# Fitting an antibody to the helices of a bacterial HEPN domain protein

How does an antibody grip a mostly helical surface where a little exposed hydrocarbon lies among many charged and polar side chains? Covering the greasy spots also strips water from their neighbors, which then need new hydrogen-bond partners. This is the problem posed by our target, a bacterial HEPN domain-containing protein.

Target sequence: MNKNDLESLSAIRFNEAKCLLDNGFYHGAYYLCGYSVECALKACIAKTFQQHEFPNKKIVMDSYTHDLSQLLKIANLHQTLQNDLRSDSSLEINWTVVKDWSEQFRYENNISQAMAEQLRDAVGDQNSGVLKWVKAHW

The binder is an antibody Fv, numbered sequentially along each chain.

Starting design: VH: EVQLVQSGAEVKKPGSSVKVSCKASGGTIKKYFISWVRQAPGQGLEWMGAILMGSGAANYAQKFQGRVTITADESTSTAYMELSSLRSEDTAVYYCARTLLGSYYLDYWGQGTLVTVSS VL: NFMLTQPHSVSESPGKTVTISCTRSSGDIKSNKVQWYQQRPGSAPTTVIYENNKRPSGVPDRFSGSIDSSSNSASLTISGLKTEDEADYYCQSYQSYPYYLIFGGGTKLTVL

The predicted pose of the binder on its target:
């Protein structure tokens, strides 16, 4: 799966998450919404291979994770995000919501409407959404 | 058991500032907001703003933007609300209240802090 | 932002049933869940209903919440009224971005 595929899949998963949310399928909406950010971060990682860097085996193996904070580090975006969080309190709230996704969806079977809505907004907000931020670094 | 304990009552002059504290105890591993809600004598509840504990990120109601500053000290689990340029209309009981991340209801409330603004 | 409008006061006799309305000014009442708080004189508010119709532990089942899409409103219903139910009642909803809590104006319940 290449960078363009991952970019497309990110958009597909987010649109599917919104549809599931509108129809009361909160667990599915919550899962796919977080997965859209995962796909977007993997697209950022794939960009480094397209820049003719020889991929380290450890980097390739470490990219098989659902931990969004780890993917951010592999994409070399950790410090950039930390700098932007200091100047945008809404982005900081949104990133906190998105970070908690990877720990919640595996072990929580009772996803409320409020949890799914909060994640949808944290991911998709047009001003300070996490997905917008990640897309600026594709 | 969760408790929110606020600082004591204050009397202030117009034009001054007040800073109210709210200490959370009874710990949780979940992240949470502390909201500040005021109530003037004989009036309803008015949301002023909230801070996400741990991050220090705060949002404010438009009415209070520019006059209110909400901060936190993570090491003591304490939130602070500072209201500046006080007027007599700011005489109220100021409550802190908690919302767990992933919800939008206030599950625990502080006891309230009466702030009186008078000449 | 939307507003939540409540009646200023309602009254009813002990043992009877009262309903307090909370009407949303714009957008769909179903889009953002509604909470209800009870405030007795001189006390901090306490939650009696959250997420439209859920009761916290310790709240009697004579307290119930509901949503009506046709009137774009939420309702708190208290059956078997007791004198200790005399209090102010506030509905609350929210805006998810930016994070923002919205209170109704409050309703004074008198039990006569």
């Amino acid at each position: 799966m290449n960078k363009n595929d991952l970019e497309s899949l990110s958009a597909i998963r987010f649109n599917e998450a919104k549809c599931l949310l509108d129809n009361g399928f909160y667990h599915g909406a919550y899962y796919l919404c977080g997965y859209s950010v995962e796909c977007a971060l993997k697209a950022c990682i794939a960009k480094t291979f397209q820049q003719h860097e020889f991929p380290n085996k450890k980097i390739v193996m470490d990219s098989y994770t659902h931990d969004l904070s780890q993917l951010l580090k592999i994409a070399n975006l950790h410090q950039t995000l930390q700098n932007d969080l200091r100047s945008d309190s809404s982005l900081e709230i949104n990133w906190t919501v998105v970070k908690d996704w990877s720990e919640q969806f595996r072990y929580e079977n009772n996803i409320s409407q409020a949890m799914a809505e909060q994640l949808r907004d944290a991911v998709g907000d047009q001003n300070s959404g996490v997905l917008k931020w990640v897309k600026a670094h594709w | 058991e969760v408790q929110l304990v606020q600082s004591g009552a204050e009397v202030k002059k117009p034009g001054s500032s007040v800073k109210v504290s709210c200490k959370a105890s009874g710990g949780t591993i979940k992240k949470y907001f502390i909201s500040w809600v005021r109530q003037a004598p004989g009036q309803g509840l008015e949301w002023m703003g909230a801070i996400l504990m741990g991050s220090g990120a705060a949002n404010y109601a438009q009415k209070f933007q520019g006059r209110v500053t909400i901060t936190a000290d993570e090491s003591t689990s304490t939130a602070y609300m500072e209201l500046s340029s006080l007027r007599s209309e700011d005489t109220a009981v100021y409550y802190c209240a908690r919302t767990l991340l992933g919800s939008y209801y206030l599950d625990y409330w502080g006891q309230g802090t009466l702030v009186t603004v008078s000449s | 932002n939307f507003m939540l409008t409540q009646p200023h006061s309602v009254s009813e006799s002990p043992g009877k049933t009262v309903t307090i309305s909370c009407t949303r000014s714009s957008g769909d009442i179903k889009s953002n869940k509604v909470q209800w708080y009870q405030q007795r004189p001189g006390s901090a508010p306490t939650t009696v209903i959250y997420e439209n119709n859920k009761r916290p532990s310790g709240v009697p089942d004579r307290f119930s919440g509901s949503i009506d899409s046709s009137s774009n409103s939420a309702s708190l219903t208290i059956s078997g009224l007791k004198t200790e139910d005399e209090a102010d009642y506030y509905c609350q909803s929210y805006q998810s971005y930016p994070y923002y809590l919205i209170f109704g104006g409050g309703t004074k319940l008198t039990v006569l």

Every structure and every effect on binding here is a computed prediction, and none is measured. Each step applies one or more swaps to the working design, the best variant so far.

## 1. Heavy-chain L101->G

In CDR-H3, heavy-chain L101 rests against target V97 and D100. Is L101->G positive, negative or null for affinity?

Strongly negative, by prediction. The variant has no reliable modelled placement on the target. Glycine probably both empties a packing site and loosens the loop, so leucine stays.

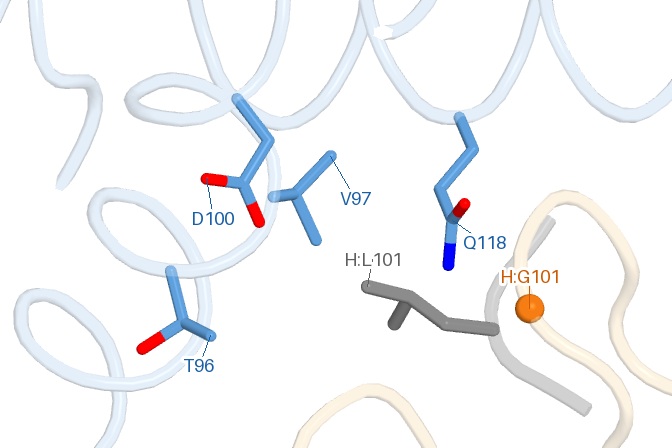
Heavy-chain L101->G, with the old side chain gray, the new residue orange, and target T96, V97, D100 and Q118 blue. Here and below, any dashes link polar atoms that lie close in one sampled model; the text goes by what most predictions agree on, which may be fewer bonds.

## 2. Heavy-chain S55->T / light-chain Y97->G

Heavy-chain S55 in CDR-H2 touches target E92. Light-chain Y97 in CDR-L3 lies against target S90 and D125, hydrogen-bonding to the latter. How would you describe this pair's impact on binding?

Positive, the prediction says, and both swaps enter the working design. T55 still meets E92, while the G97 backbone hydrogen-bonds to target D121. Removing the ring may let the loop settle differently, though neither swap can be credited alone.

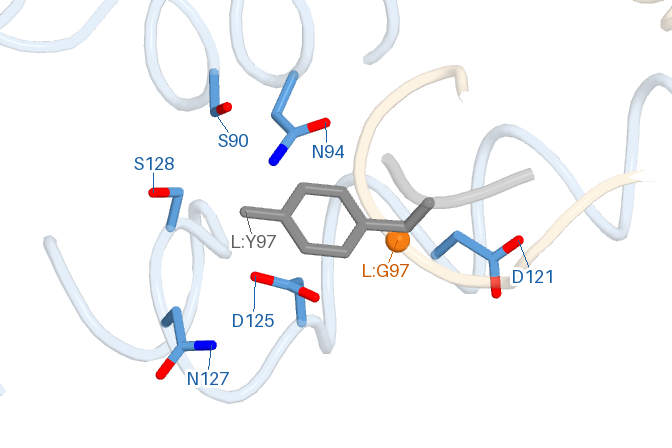
Light-chain Y97->G near target S90, N94, D121 and D125.

## 3. Heavy-chain F33->L / S103->Q

Heavy-chain F33 in CDR-H1 covers target I93, and S103 in CDR-H3 grazes target A114 and Q118. Does F33->L / S103->Q weaken the interaction?

Yes, the predicted interaction is far weaker, and the pair is dropped. L33 makes no lasting contact, and Q103 gains nothing over serine. Heavy-chain L101 leaves target D100, and light-chain G97 loses its bond to target D121, which light-chain S96 now touches. Lost aromatic cover on I93 is a plausible cause, but it is not isolated.

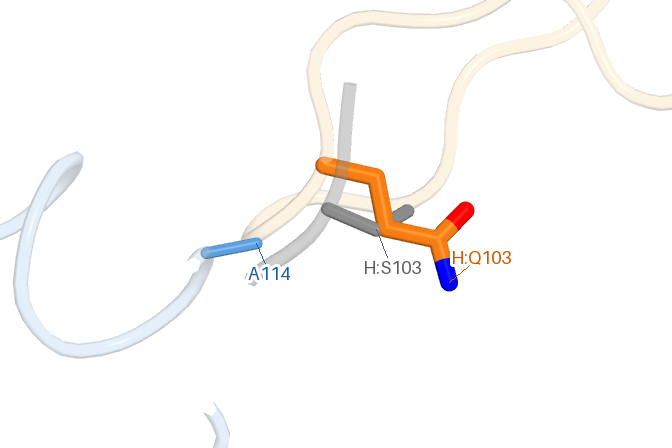
Heavy-chain S103->Q beside target A114.

## 4. Heavy-chain A57->S / light-chain G97->H

Heavy-chain A57 in CDR-H2 nestles among target S89, E92 and I93, while light-chain G97 bonds through its backbone to target D121. Do these swaps make the binder less effective?

Yes, it is predicted to be far less effective, with no dependable bound arrangement. A hydroxyl may be costly in alanine's snug site, or histidine may crowd CDR-L3. Neither swap is kept.

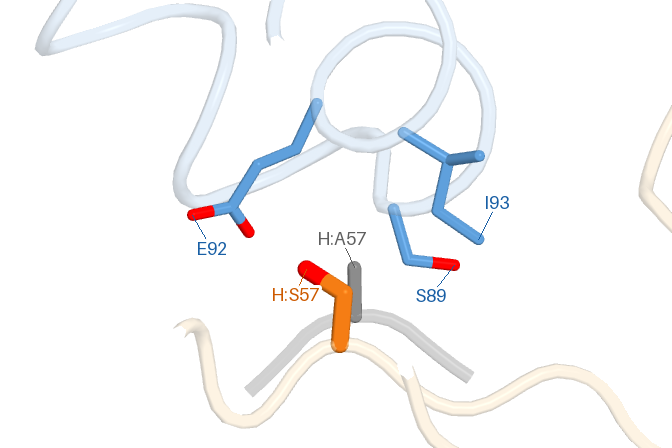
Heavy-chain A57->S among target S89, E92 and I93.

## 5. Heavy-chain T55->Y

Heavy-chain T55 sits against target E92. How would you rate T55->Y as a modification to binding?

Very harmful, as computed, so threonine remains. No trustworthy complex emerges. Since serine and threonine both fit here, the ring is probably too bulky for the space beside the helix.

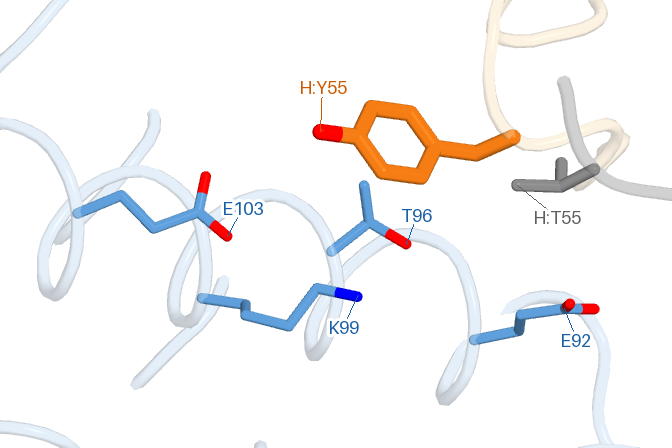
Heavy-chain T55->Y with target E92, T96, K99 and E103.

## 6. Light-chain K33->T

In CDR-L1, light-chain K33 touches target Q113 and hydrogen-bonds to it. Is K33->T positive, negative or null for affinity?

Strongly positive in the prediction, and it joins the working design. T33 still touches Q113 but without the hydrogen bond, and light-chain G97 loses its bond to target D121. These contacts do not explain the gain. Perhaps a short, neutral side chain costs less to bury and immobilize than lysine.

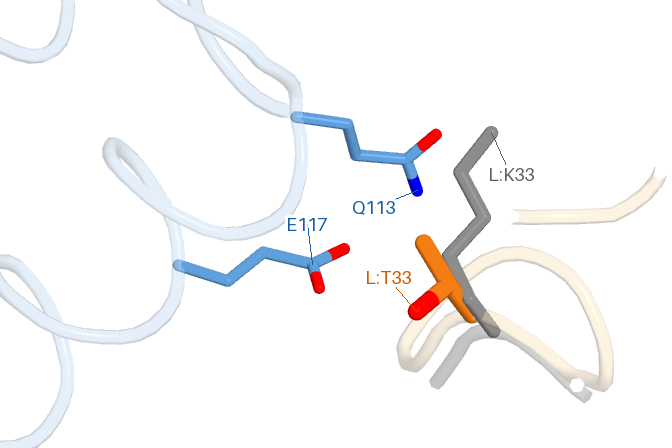
Light-chain K33->T beside target Q113 and E117.

## 7. Heavy-chain K31->N

Heavy-chain K31 in CDR-H1 leans on target T96. What impact would you expect K31->N to have on binding?

A negligible one, as modelled. Asparagine only brushes T96, suggesting that lysine's fuller contact is worth little. The working design keeps K31.

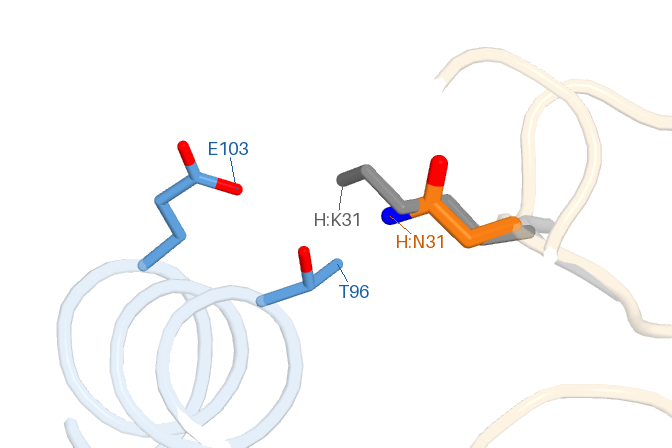
Heavy-chain K31->N near target T96 and E103.

## 8. Heavy-chain S103->H

Heavy-chain S103 now makes a backbone hydrogen bond to target Q118. Does S103->H weaken the interaction?

No, the predicted interaction is essentially unaffected, and serine stays. Histidine preserves the bond, presumably because it needs only the backbone. This tolerance hints that F33->L was the trouble in step 3, although glutamine could behave differently from histidine.

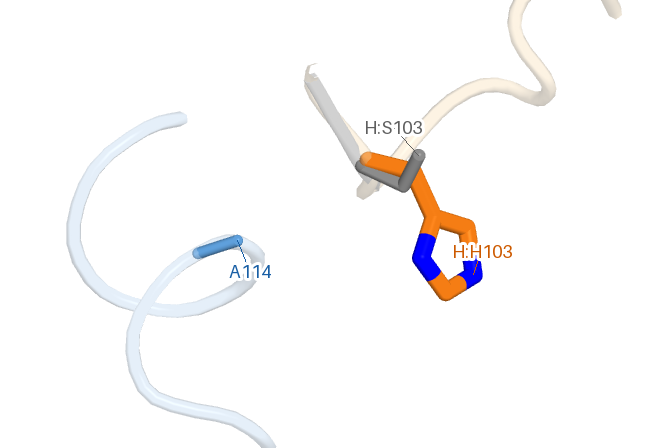
Heavy-chain S103->H beside target A114.

## 9. Heavy-chain I29->S / T55->S

Heavy-chain I29 in CDR-H1 has no sustained contact with the target, while T55 meets target E92. Does I29->S / T55->S render the binder less effective?

No, it is predicted to be more effective, and both swaps carry forward. S29 stays clear of the target and S55 keeps E92. The new contacts come from the light chain: T33 makes a backbone hydrogen bond to target E117, Y94 bonds to target R120, and P98 meets target I93. The whole Fv may sit a little differently, but which swap is responsible remains open.

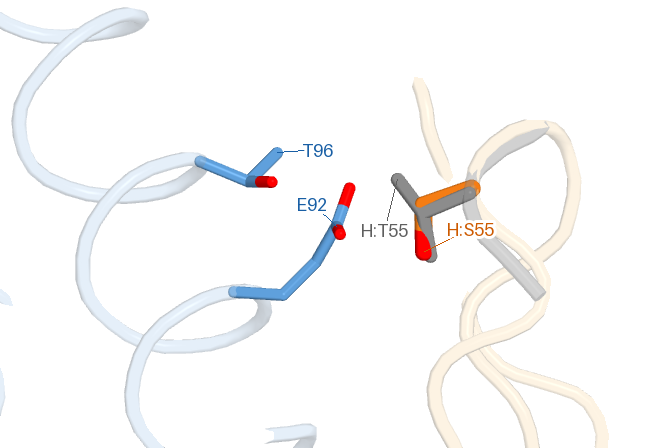
Heavy-chain T55->S near target E92 and T96.

## 10. Heavy-chain N59->L / light-chain P98->V

Heavy-chain N59 in CDR-H2 skims target I93, and light-chain P98 in CDR-L3 rests on target S90 and I93. How does this pair rate as a modification?

Neutral for predicted binding, so it is not adopted. L59 reaches target S89, S90 and I93, and V98 keeps proline's partners. Backbone hydrogen bonds also link heavy-chain A58 to target S89 and light-chain G97 to target N94. The extra contacts bring no evident benefit, possibly because losing proline's rigidity offsets them.

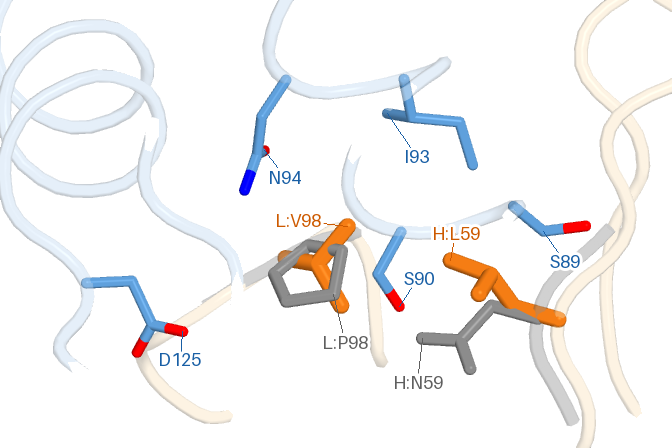
Light-chain P98->V and heavy-chain N59->L around target S89, S90, I93 and N94.

## 11. Heavy-chain Y104->N / light-chain S96->P

Heavy-chain Y104 in CDR-H3 lies against target Q118, while light-chain S96 in CDR-L3 just reaches target R120 and D121. Is the pair positive, negative or null for affinity?

Negative, by prediction, and it is set aside. N104 only grazes target A114, E117 and Q118. P96 presses on D121, and heavy-chain A58 and N59 bond to target S89. However, heavy-chain S55 leaves target E92, and light-chain Y94 loses its packing against E117 and its bond to R120. Either swap could be disturbing Y94.

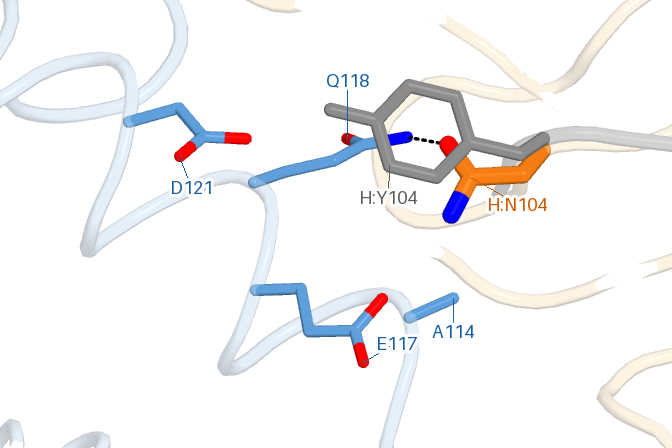
Heavy-chain Y104->N with target A114, E117, Q118 and D121.

## 12. Heavy-chain Y104->V

Here heavy-chain Y104, the partner of target Q118, changes alone. How would you describe the impact of Y104->V?

The computed impact is negative, so tyrosine stays. Valine meets target A114 instead. The bonds to target S89 appear again, but light-chain Y94 suffers the same losses as in step 11, and light-chain P98 leaves target I93. The large ring probably helps hold the neighboring light-chain loop against the target.

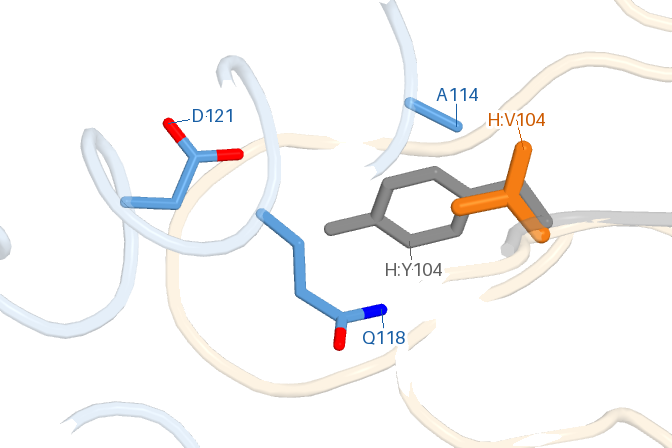
Heavy-chain Y104->V with target A114, Q118 and D121.

## 13. Heavy-chain A58->L / Y104->D

Heavy-chain A58 in CDR-H2 lightly touches target S89 and I93, and Y104 rests on target Q118. Does A58->L / Y104->D weaken the interaction?

Yes, the modelled interaction weakens greatly, and neither swap is kept. L58 merely brushes S89, and D104 meets target A114. Light-chain S96 gains packing and a hydrogen bond with target D121. Lost are the backbone bond between heavy-chain G102 and target M115, the bond from light-chain E51 to the A114 backbone, and light-chain Y94's packing against target E117. An added carboxylate near acidic E117 and D121 is likely unfavorable, though leucine may share the blame.

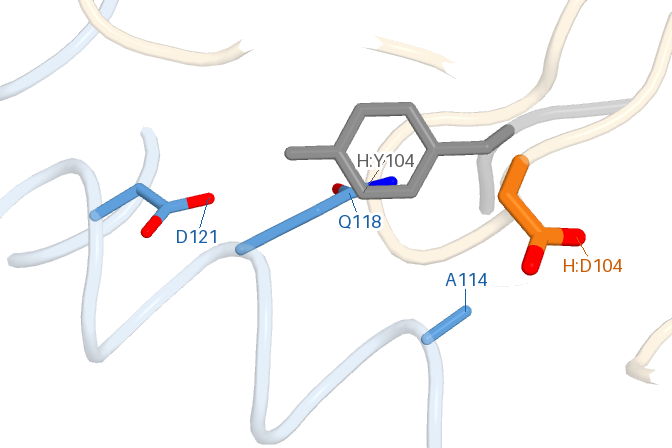
Heavy-chain Y104->D with target A114, Q118 and D121.

## 14. Light-chain N32->Y

Light-chain N32 in CDR-L1 makes only glancing contact with target E117 and R120. Does N32->Y leave the binder less effective?

No, it is predicted to be about equally effective, and asparagine stays. Tyrosine skims the same residues plus target D121, suggesting a rim position with room to spare.

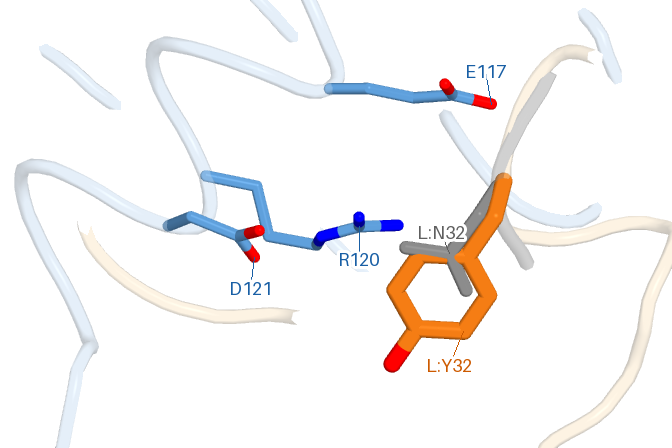
Light-chain N32->Y near target E117, R120 and D121.

## What this target asks of a binder

The best variant overall is the working design from step 9, predicted to bind far better than the start. It carries heavy-chain I29->S and light-chain K33->T / Y97->G, with heavy-chain position 55 back at serine.

Final design: VH: EVQLVQSGAEVKKPGSSVKVSCKASGGTSKKYFISWVRQAPGQGLEWMGAILMGSGAANYAQKFQGRVTITADESTSTAYMELSSLRSEDTAVYYCARTLLGSYYLDYWGQGTLVTVSS VL: NFMLTQPHSVSESPGKTVTISCTRSSGDIKSNTVQWYQQRPGSAPTTVIYENNKRPSGVPDRFSGSIDSSSNSASLTISGLKTEDEADYYCQSYQSGPYYLIFGGGTKLTVL

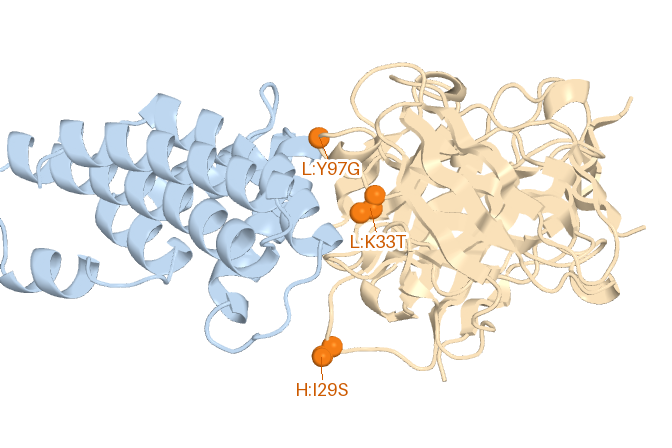
The final complex, with the target pale blue, the binder pale orange, and side chains that differ from the start as orange spheres.

Along the target helix spanning S89 to D100, the predictions favor nonpolar packing beside small CDR-H2 residues. Heavy-chain L101 lies against target D100, and a compact heavy-chain S55 fits beside target E92. Heavy-chain F33 and A57 cover target I93 and seem worth keeping, though the evidence comes from paired swaps.

Along the helix spanning Q113 to D121, they favor hydrogen bonding supported by aromatic rings. The backbones of heavy-chain G102 and S103 bond to target Q118, against which heavy-chain Y104 rests. Light-chain E51 bonds to the target backbone at Q113 and A114, and light-chain Y94 to target E117 and R120. Threonine is much preferred to lysine at light-chain position 33, and glycine appears to suit light-chain position 97.

The predictions argue against glycine at heavy-chain position 101, a bulky ring at heavy-chain position 55, and smaller or acidic replacements for heavy-chain Y104. They show little response to the swaps tried singly at heavy-chain positions 31 and 103 and light-chain position 32. Above all, they seem to favor side chains that let both antibody chains sit against the helices together, since added contacts alone do not ensure a better design.